This study guide follows a minibinder of 67 residues designed against a DUF3558 domain-containing protein from Betaproteobacteria; the target sequence shown may be one domain of it.

Target sequence: MNRFSLFLTAAFAAAPCAVLAQNDPCEILKIEEVNTLTAGNANKARANTTKAGLECSFLDAKQNAVLTVEIRGAKLPKAELDIEAENLQKIYRTSVKPVEIGDGGFWLTSKYELFFRKNKNIVRVVMNSNSDPKTIQARTESVGRLVETRLK
Starting design: MEEEIKKELRYRYLLRYLEDVKNGRNFPKEAFWSEEEFKELIDDLGGLTDEEVEEIMSFHREVKAAQ

This is the structural model for those sequences.
Amino acid sequence: MNRFSLFLTAAFAAAPCAVLAQNDPCEILKIEEVNTLTAGNANKARANTTKAGLECSFLDAKQNAVLTVEIRGAKLPKAELDIEAENLQKIYRTSVKPVEIGDGGFWLTSKYELFFRKNKNIVRVVMNSNSDPKTIQARTESVGRLVETRLK
Amino acid sequence: MEEEIKKELRYRYLLRYLEDVKNGRNFPKEAFWSEEEFKELIDDLGGLTDEEVEEIMSFHREVKAAQ
């Protein structure tokens, strides 16, 4: 005897809408804003759940990333970002420059990545398109400041 | 505890580094660690079990072989 009601019950248990975090970077940034800040041609936002948190990749028509933003929950108080900076400097043989965004952050010099903390959120911003070394930090920080103002 | 979170952060970034090298993302060639140097880095960072170290070292060998 086939019980079609059992299939409906199982499908209900697979609805992970509550798992989408309060700070979803695909919801925080609009594609038009991304294109203004990056001078890029994104036309799609792709959400991804990583081990660390929620990630949004803003893609152009060729599926190349223009901008990637990851938001994760901090597990330690204040010191977690300092630990992260120390580890990344050693692992990537590079340096960090402090940045004044949120509760504090850093720019990972040779990787062109921005990290900052606001309350219990740690945000990573990566501008994937056209990396002019003279302007990429400032442009990435502009994205970071916008994200920071919209964190819950 | 705090020590467990510090270990997870180290492990995460070691894996991320290897993924970046594997995929050629913003990685200067001179920053690539030899196997011996990578082991020394992991020992300096500390806090990983022998099993975790072996797992990471195995991945490093795979990535290097693919270069």

The structures and the changes in binding alike are computed by a model that judges predicted interfaces; nothing here is measured. In the starting model, the binder's helix 1 runs past several patches of the target. Near its beginning, E2 and I5 rest against target L76, and E8 forms a salt bridge with target K75. Further along, Y13 meets target E84 and L88, Y17 lies against target I91 and Y92, and D20 pairs with target K111. The loop after helix 1 brings W33 to target I91 and R93. Helix 2 adds L41 and L45 against target K90 and I91, while E37 and D44 make salt bridges with target R93 and K90.

Each round applies one or more mutations to the best design so far. Try to guess each answer before reading it.

What happens with S to T at position 34, in the loop just before helix 2?

Prediction: Computed binding stays about the same, and the starting design remains the best design so far. Neither side chain has a steady contact with the target. Both are small and carry a hydroxyl, which probably leaves little to change.

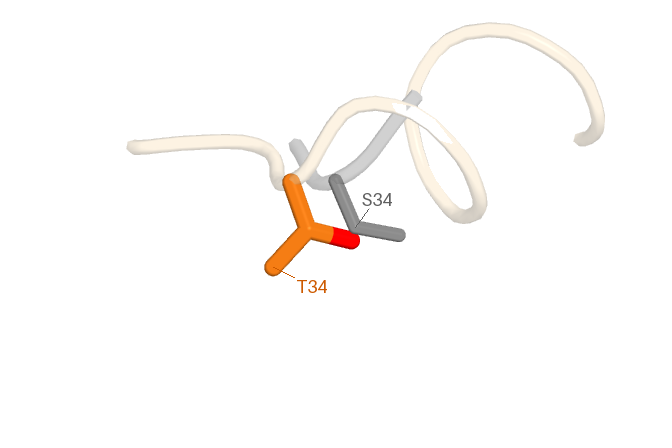
Close-up of S to T at position 34, with the old side chain gray, the new one orange and target residues blue, though none is close enough to be drawn. In every panel, a dashed line is a polar contact in that particular model; the discussion ignores those that don't recur across predictions.

What if E becomes S at position 2 and I becomes S at position 5, both early in helix 1?

Prediction: The pair underperforms in silico, so neither mutation is kept. S2 loses its contact with target L76, and S5 keeps L76 but loses K75. M1 shifts onto target L76 and I83, without making up the difference. A likely reason is that serine offers less nonpolar surface to L76 than isoleucine does, though the round cannot separate the two mutations.

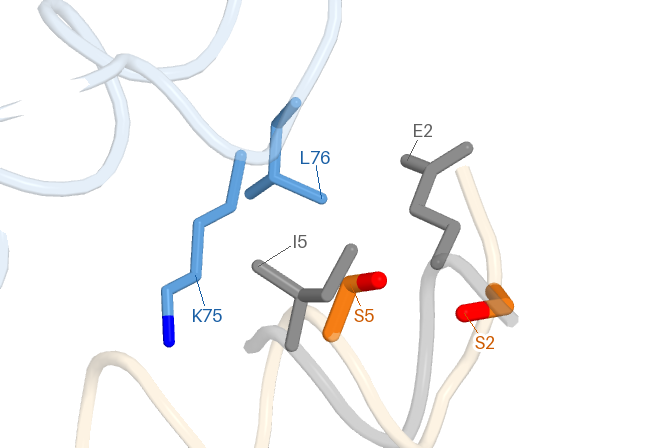
Close-up of E to S at position 2 and I to S at position 5, with target K75 and L76.

Next, R to K at position 12 and Y to N at position 17, both in helix 1: help or harm?

Prediction: Computed binding goes down sharply, and the best design so far is unchanged. Before, R12 lies against target R72 despite their like charges, while Y17 packs against target I91 and Y92 and its backbone hydrogen-bonds to Y92. The new model is too uncertain to read contacts from. Lysine keeps the positive charge, whereas asparagine gives up an aromatic ring, so position 17 is the likelier source of trouble; that remains unproven.

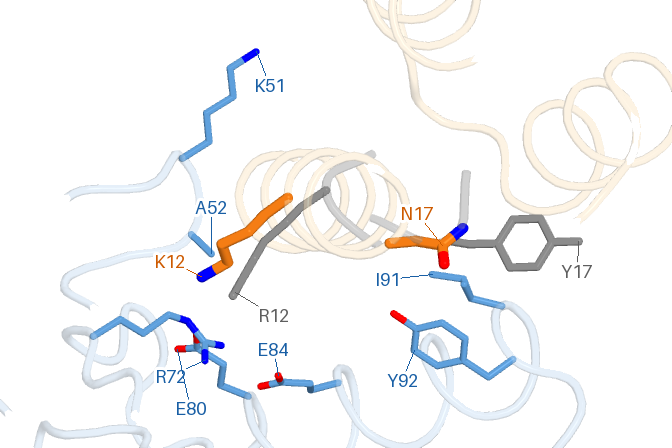
Close-up of R to K at position 12 and Y to N at position 17, with target residues including R72, E84, I91 and Y92.

How does the design respond to I to E at position 5, in helix 1, with W to F at position 33, in the loop?

Prediction: The double mutant is expected to hurt binding badly, and it is set aside. I5 had nonpolar contact with target L76, and W33 both packed on target R93 and used its side chain to hydrogen-bond to the backbone of target I91. No trustworthy arrangement emerges for the replacements. Phenylalanine cannot make that side-chain hydrogen bond, which may contribute, but the glutamate could matter as well.

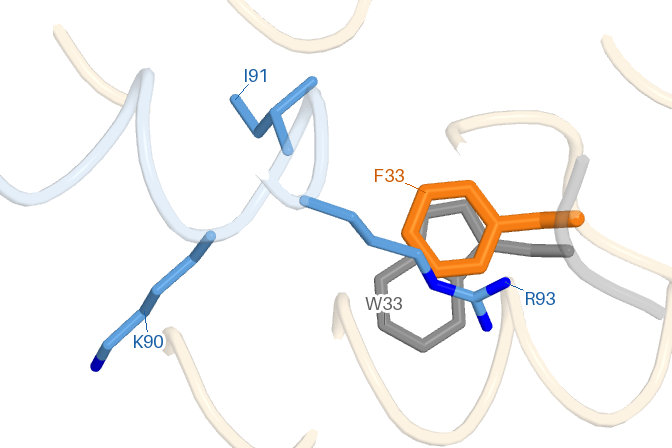
Close-up of W to F at position 33, with target K90, I91 and R93.

Would a larger aromatic serve at position 17? This round combines Y to W there with E to G at position 2, both in helix 1.

Prediction: It underperforms in silico by a wide margin, so the starting design still leads. Y17 had been packed against target I91 and Y92, and E2 against target L76. Again the modelled interface is too unsure to show what replaces those contacts. Tryptophan keeps the aromatic character but is bulkier, so a poor fit is possible; glycine's flexibility within a helix is another candidate.

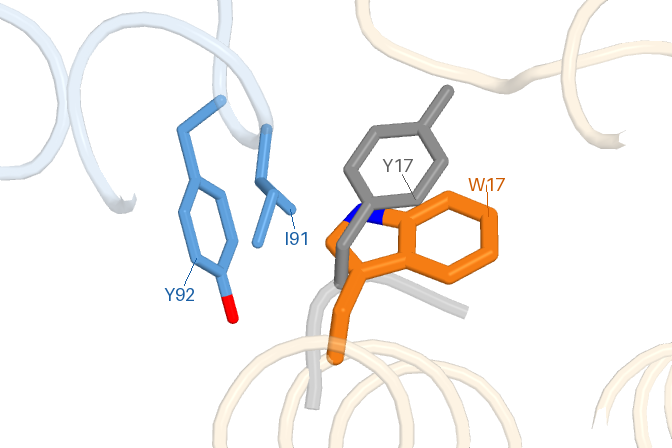
Close-up of Y to W at position 17, with target I91 and Y92.

What follows from I to D at position 5, in helix 1, and E to D at position 37, in helix 2?

Prediction: Computed binding goes down, and both mutations are dropped. D5 still reaches target L76 but no longer K75, while D37 only grazes target R93, where E37 had a salt bridge. Aspartate's shorter side chain plausibly explains the weakened contact at 37, but the share of each mutation in the result is unknown.

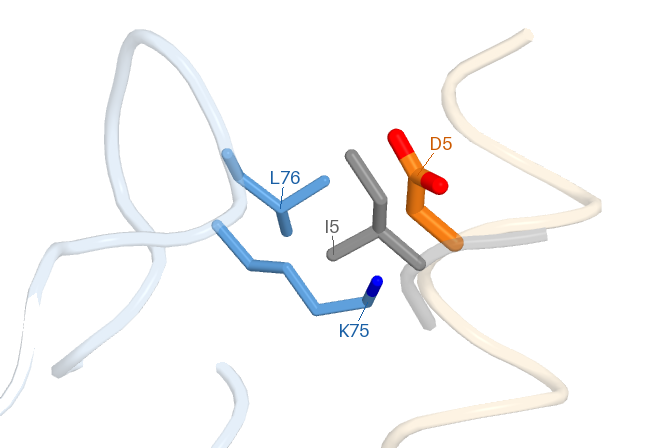
Close-up of I to D at position 5, with target K75 and L76.

And I to A at position 5, on its own?

Prediction: This single mutation is expected to hurt, so I5 stays in the best design so far. A5 keeps its contact with target L76 and loses the one with K75. Alanine is nonpolar but smaller, so it probably covers less of this patch.

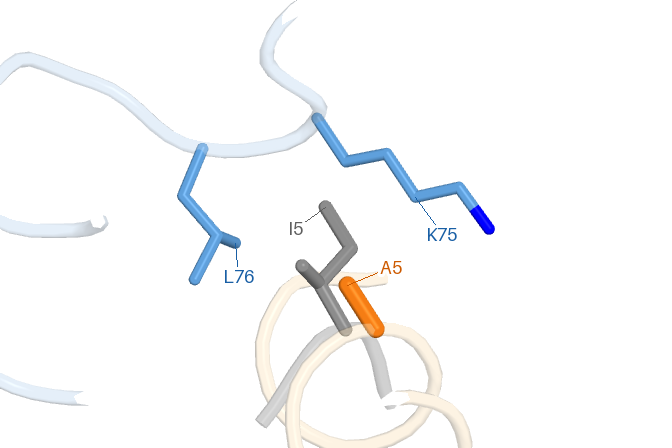
Close-up of I to A at position 5, with target K75 and L76.

Now the loop: what does E to M at position 30 do?

Prediction: Computed binding goes up by a large step, making this the new best design so far. The binder's backbone at position 30 hydrogen-bonds to target R93 both before and after. Elsewhere, R16 gains a salt bridge with target E84, while Y13 loses its hydrogen bond to that residue. The side chain of E30 had no listed contact of its own, so little is given up with its charge, but the contacts do not explain so large a gain.

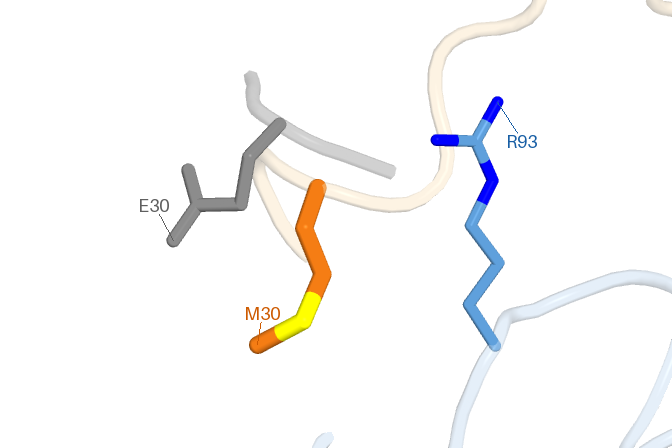
Close-up of E to M at position 30, with target R93.

With M30 in place, how do L to M at position 14 and D to E at position 20, both in helix 1, fare?

Prediction: The pair underperforms in silico by a large margin, and M30 alone is carried forward. Surprisingly, M14 still packs on target I91, and E20 keeps its hydrogen bond to target Y92 and its salt bridge with K111. Nearby, L9 loses target E80 and Y13 loses N87. These modest shifts do not account for the size of the drop.

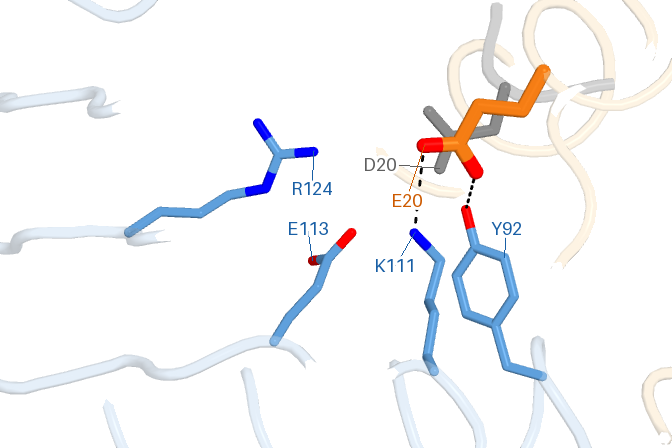
Close-up of D to E at position 20, with target Y92, K111, E113 and R124.

What if R becomes K at position 25 and M returns to E at position 30, both in the loop?

Prediction: A large loss is expected, so R25 and M30 remain. R25 only lightly touches target A65, T68 and K111; K25 lightly touches K111 alone. The backbone hydrogen bond from position 30 to target R93 survives. The loss agrees with the earlier gain from M30, though the share due to K25 cannot be told.

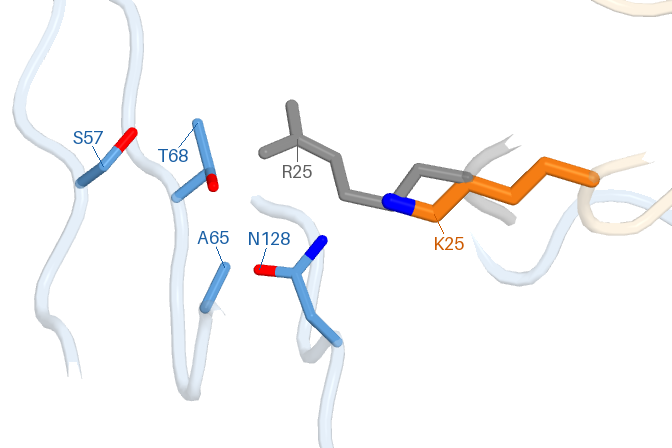
Close-up of R to K at position 25, with target S57, A65, T68 and N128.

What does I to A at position 5, in helix 1, do alongside R to L at position 25, in the loop?

Prediction: Computed binding goes down sharply, leaving the best design so far as it was. A5 retains target L76 but not K75, and L25 has no steady contact. The loop shifts too: the backbone hydrogen bonds from N26 to target K111 and from M30 to target R93 disappear. Losing the positive charge at 25 may unsettle the loop, but A5 is also present.

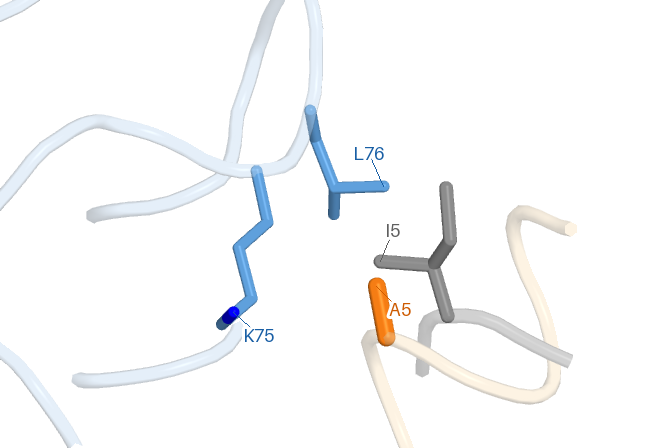
Close-up of I to A at position 5, with target K75 and L76.

How about Y to Q at position 13, in helix 1, and K to E at position 29, in the loop?

Prediction: The double mutant outperforms the best design so far in silico and takes its place. Q13 still packs on target E84, N87 and L88, and its side chain adds hydrogen bonds to N87 and to the backbone of E84. E29 barely meets target S110. Glutamine's polar amide suits these hydrogen bonds, a plausible source of the gain, though the mutations were not tested apart.

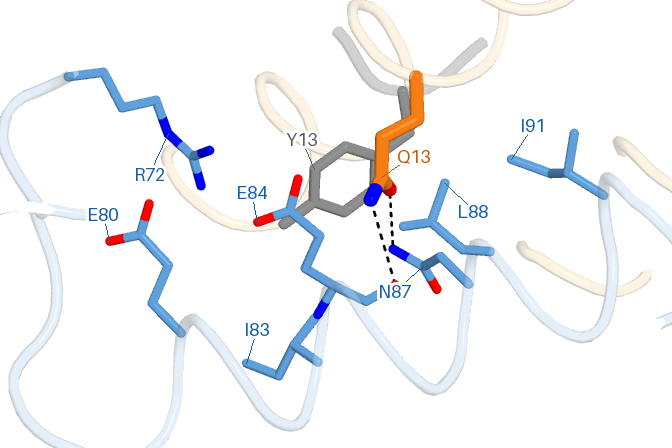
Close-up of Y to Q at position 13, with target residues including E84, N87, L88 and I91.

Can two acids be removed, with E to A at position 8, in helix 1, and E to A at position 29, in the loop?

Prediction: Computed binding is about level, so E8 and E29 are retained. A8 gives up the salt bridge with target K75, and A29 loses only a faint touch on S110. P28 meanwhile gains contact with target S110 and K111. The lost charge pair may add little here, unless the two mutations offset each other.

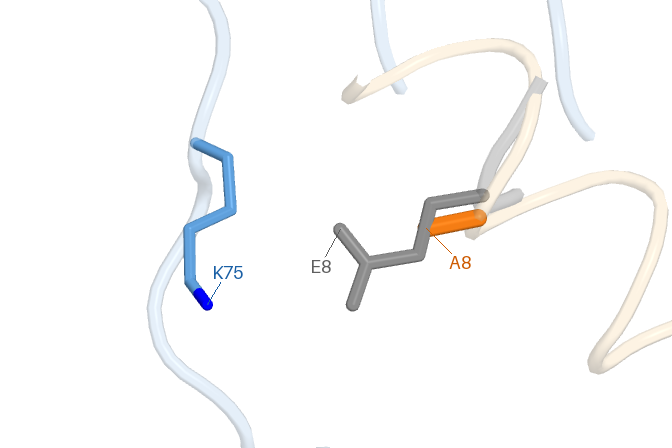
Close-up of E to A at position 8, with target K75.

Does more bulk help in the loop, with A to I at position 31?

Prediction: It makes no clear difference, and A31 stays. Both side chains pack on target R93. F27 gains contact with target Y112, while E37 loses its salt bridge with R93. The extra nonpolar bulk may be offset by that lost charge pair.

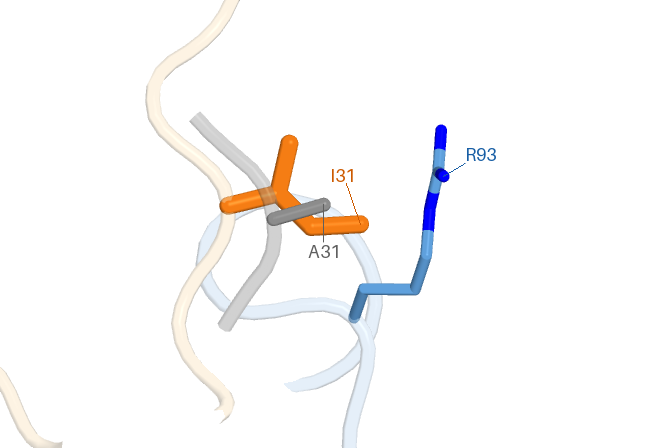
Close-up of A to I at position 31, with target R93.

What do two leucines bring, with R to L at position 10, in helix 1, and N to L at position 26, in the loop?

Prediction: Together they are expected to help, and this becomes the best design so far. L10 only brushes target N87 and I91, where R10 brushed N87. L26 trades N26's hydrogen bond and packing at target S129 for contact with Y92. Nonpolar leucine beside an aromatic ring is a reasonable explanation, but the two mutations are not separated.

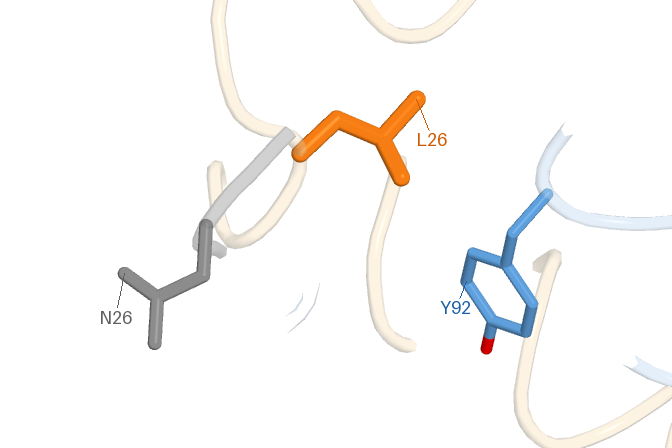
Close-up of N to L at position 26, with the old binder laid onto the new pose and target Y92 drawn.

In this new setting, what does I to A at position 5, in helix 1, do?

Prediction: Computed binding is about unchanged, so I5 is kept. As before, A5 holds target L76 but loses K75. The same mutation was harmful in the starting design, so the rest of the binder seems to affect how much this position matters; the contacts do not show why.

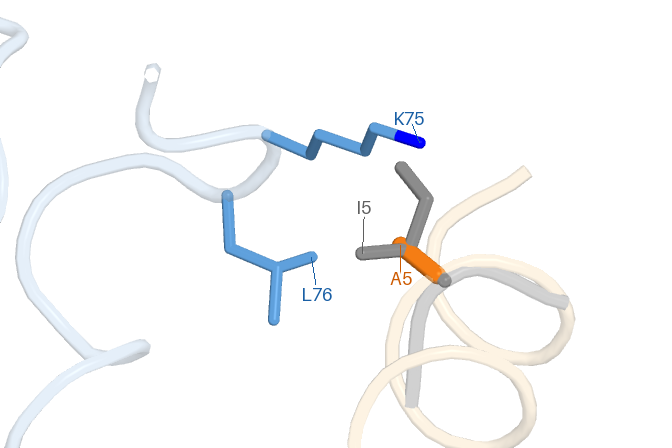
Close-up of I to A at position 5, with target K75 and L76.

The overall best design therefore carries R10L, Y13Q, N26L, K29E and E30M, and its computed binding is far better than that of the starting design.

Final design: MEEEIKKELLYRQLLRYLEDVKNGRLFPEMAFWSEEEFKELIDDLGGLTDEEVEEIMSFHREVKAAQ

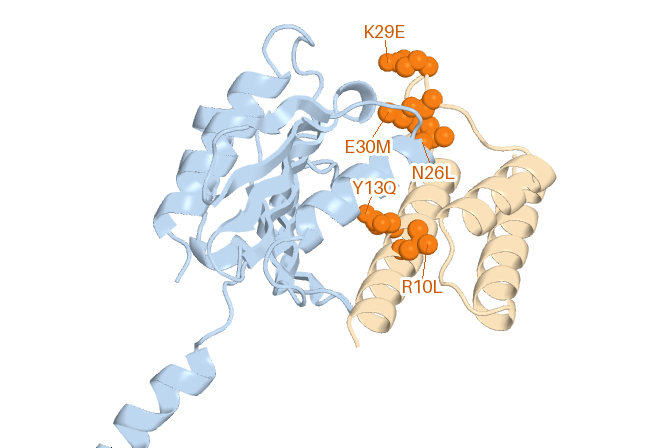
The whole final complex, with the target pale blue, the binder pale orange and the side chains that differ from the start shown as orange spheres.

What, then, does this target want from a binder? The predictions favor a helix that offers nonpolar side chains to target L76 and I91, with I5 and L14 in those places. I5 is replaceable by alanine in the final setting, but not in the starting one. At position 13, a polar side chain that can hydrogen-bond around target E84 and N87 looks favorable. Y17 is best left alone: both asparagine and tryptophan accompany large losses, though always with a second mutation. D20 pairs with target K111, and W33 meets I91 and R93; changes at either also coincide with large losses, again in company.

In the loop, methionine at position 30 has the clearest support, since it helps alone and its reversal appears in a failing pair. Leucine at 26 looks promising beside target Y92, and R25 is safer kept. An acid at position 37 can pair with target R93, but shortening it to aspartate is doubtful. Avoid polar or charged replacements at position 5, and do not assume that every salt bridge matters: losing E8's pairing with target K75 left the prediction level, albeit with a second mutation present.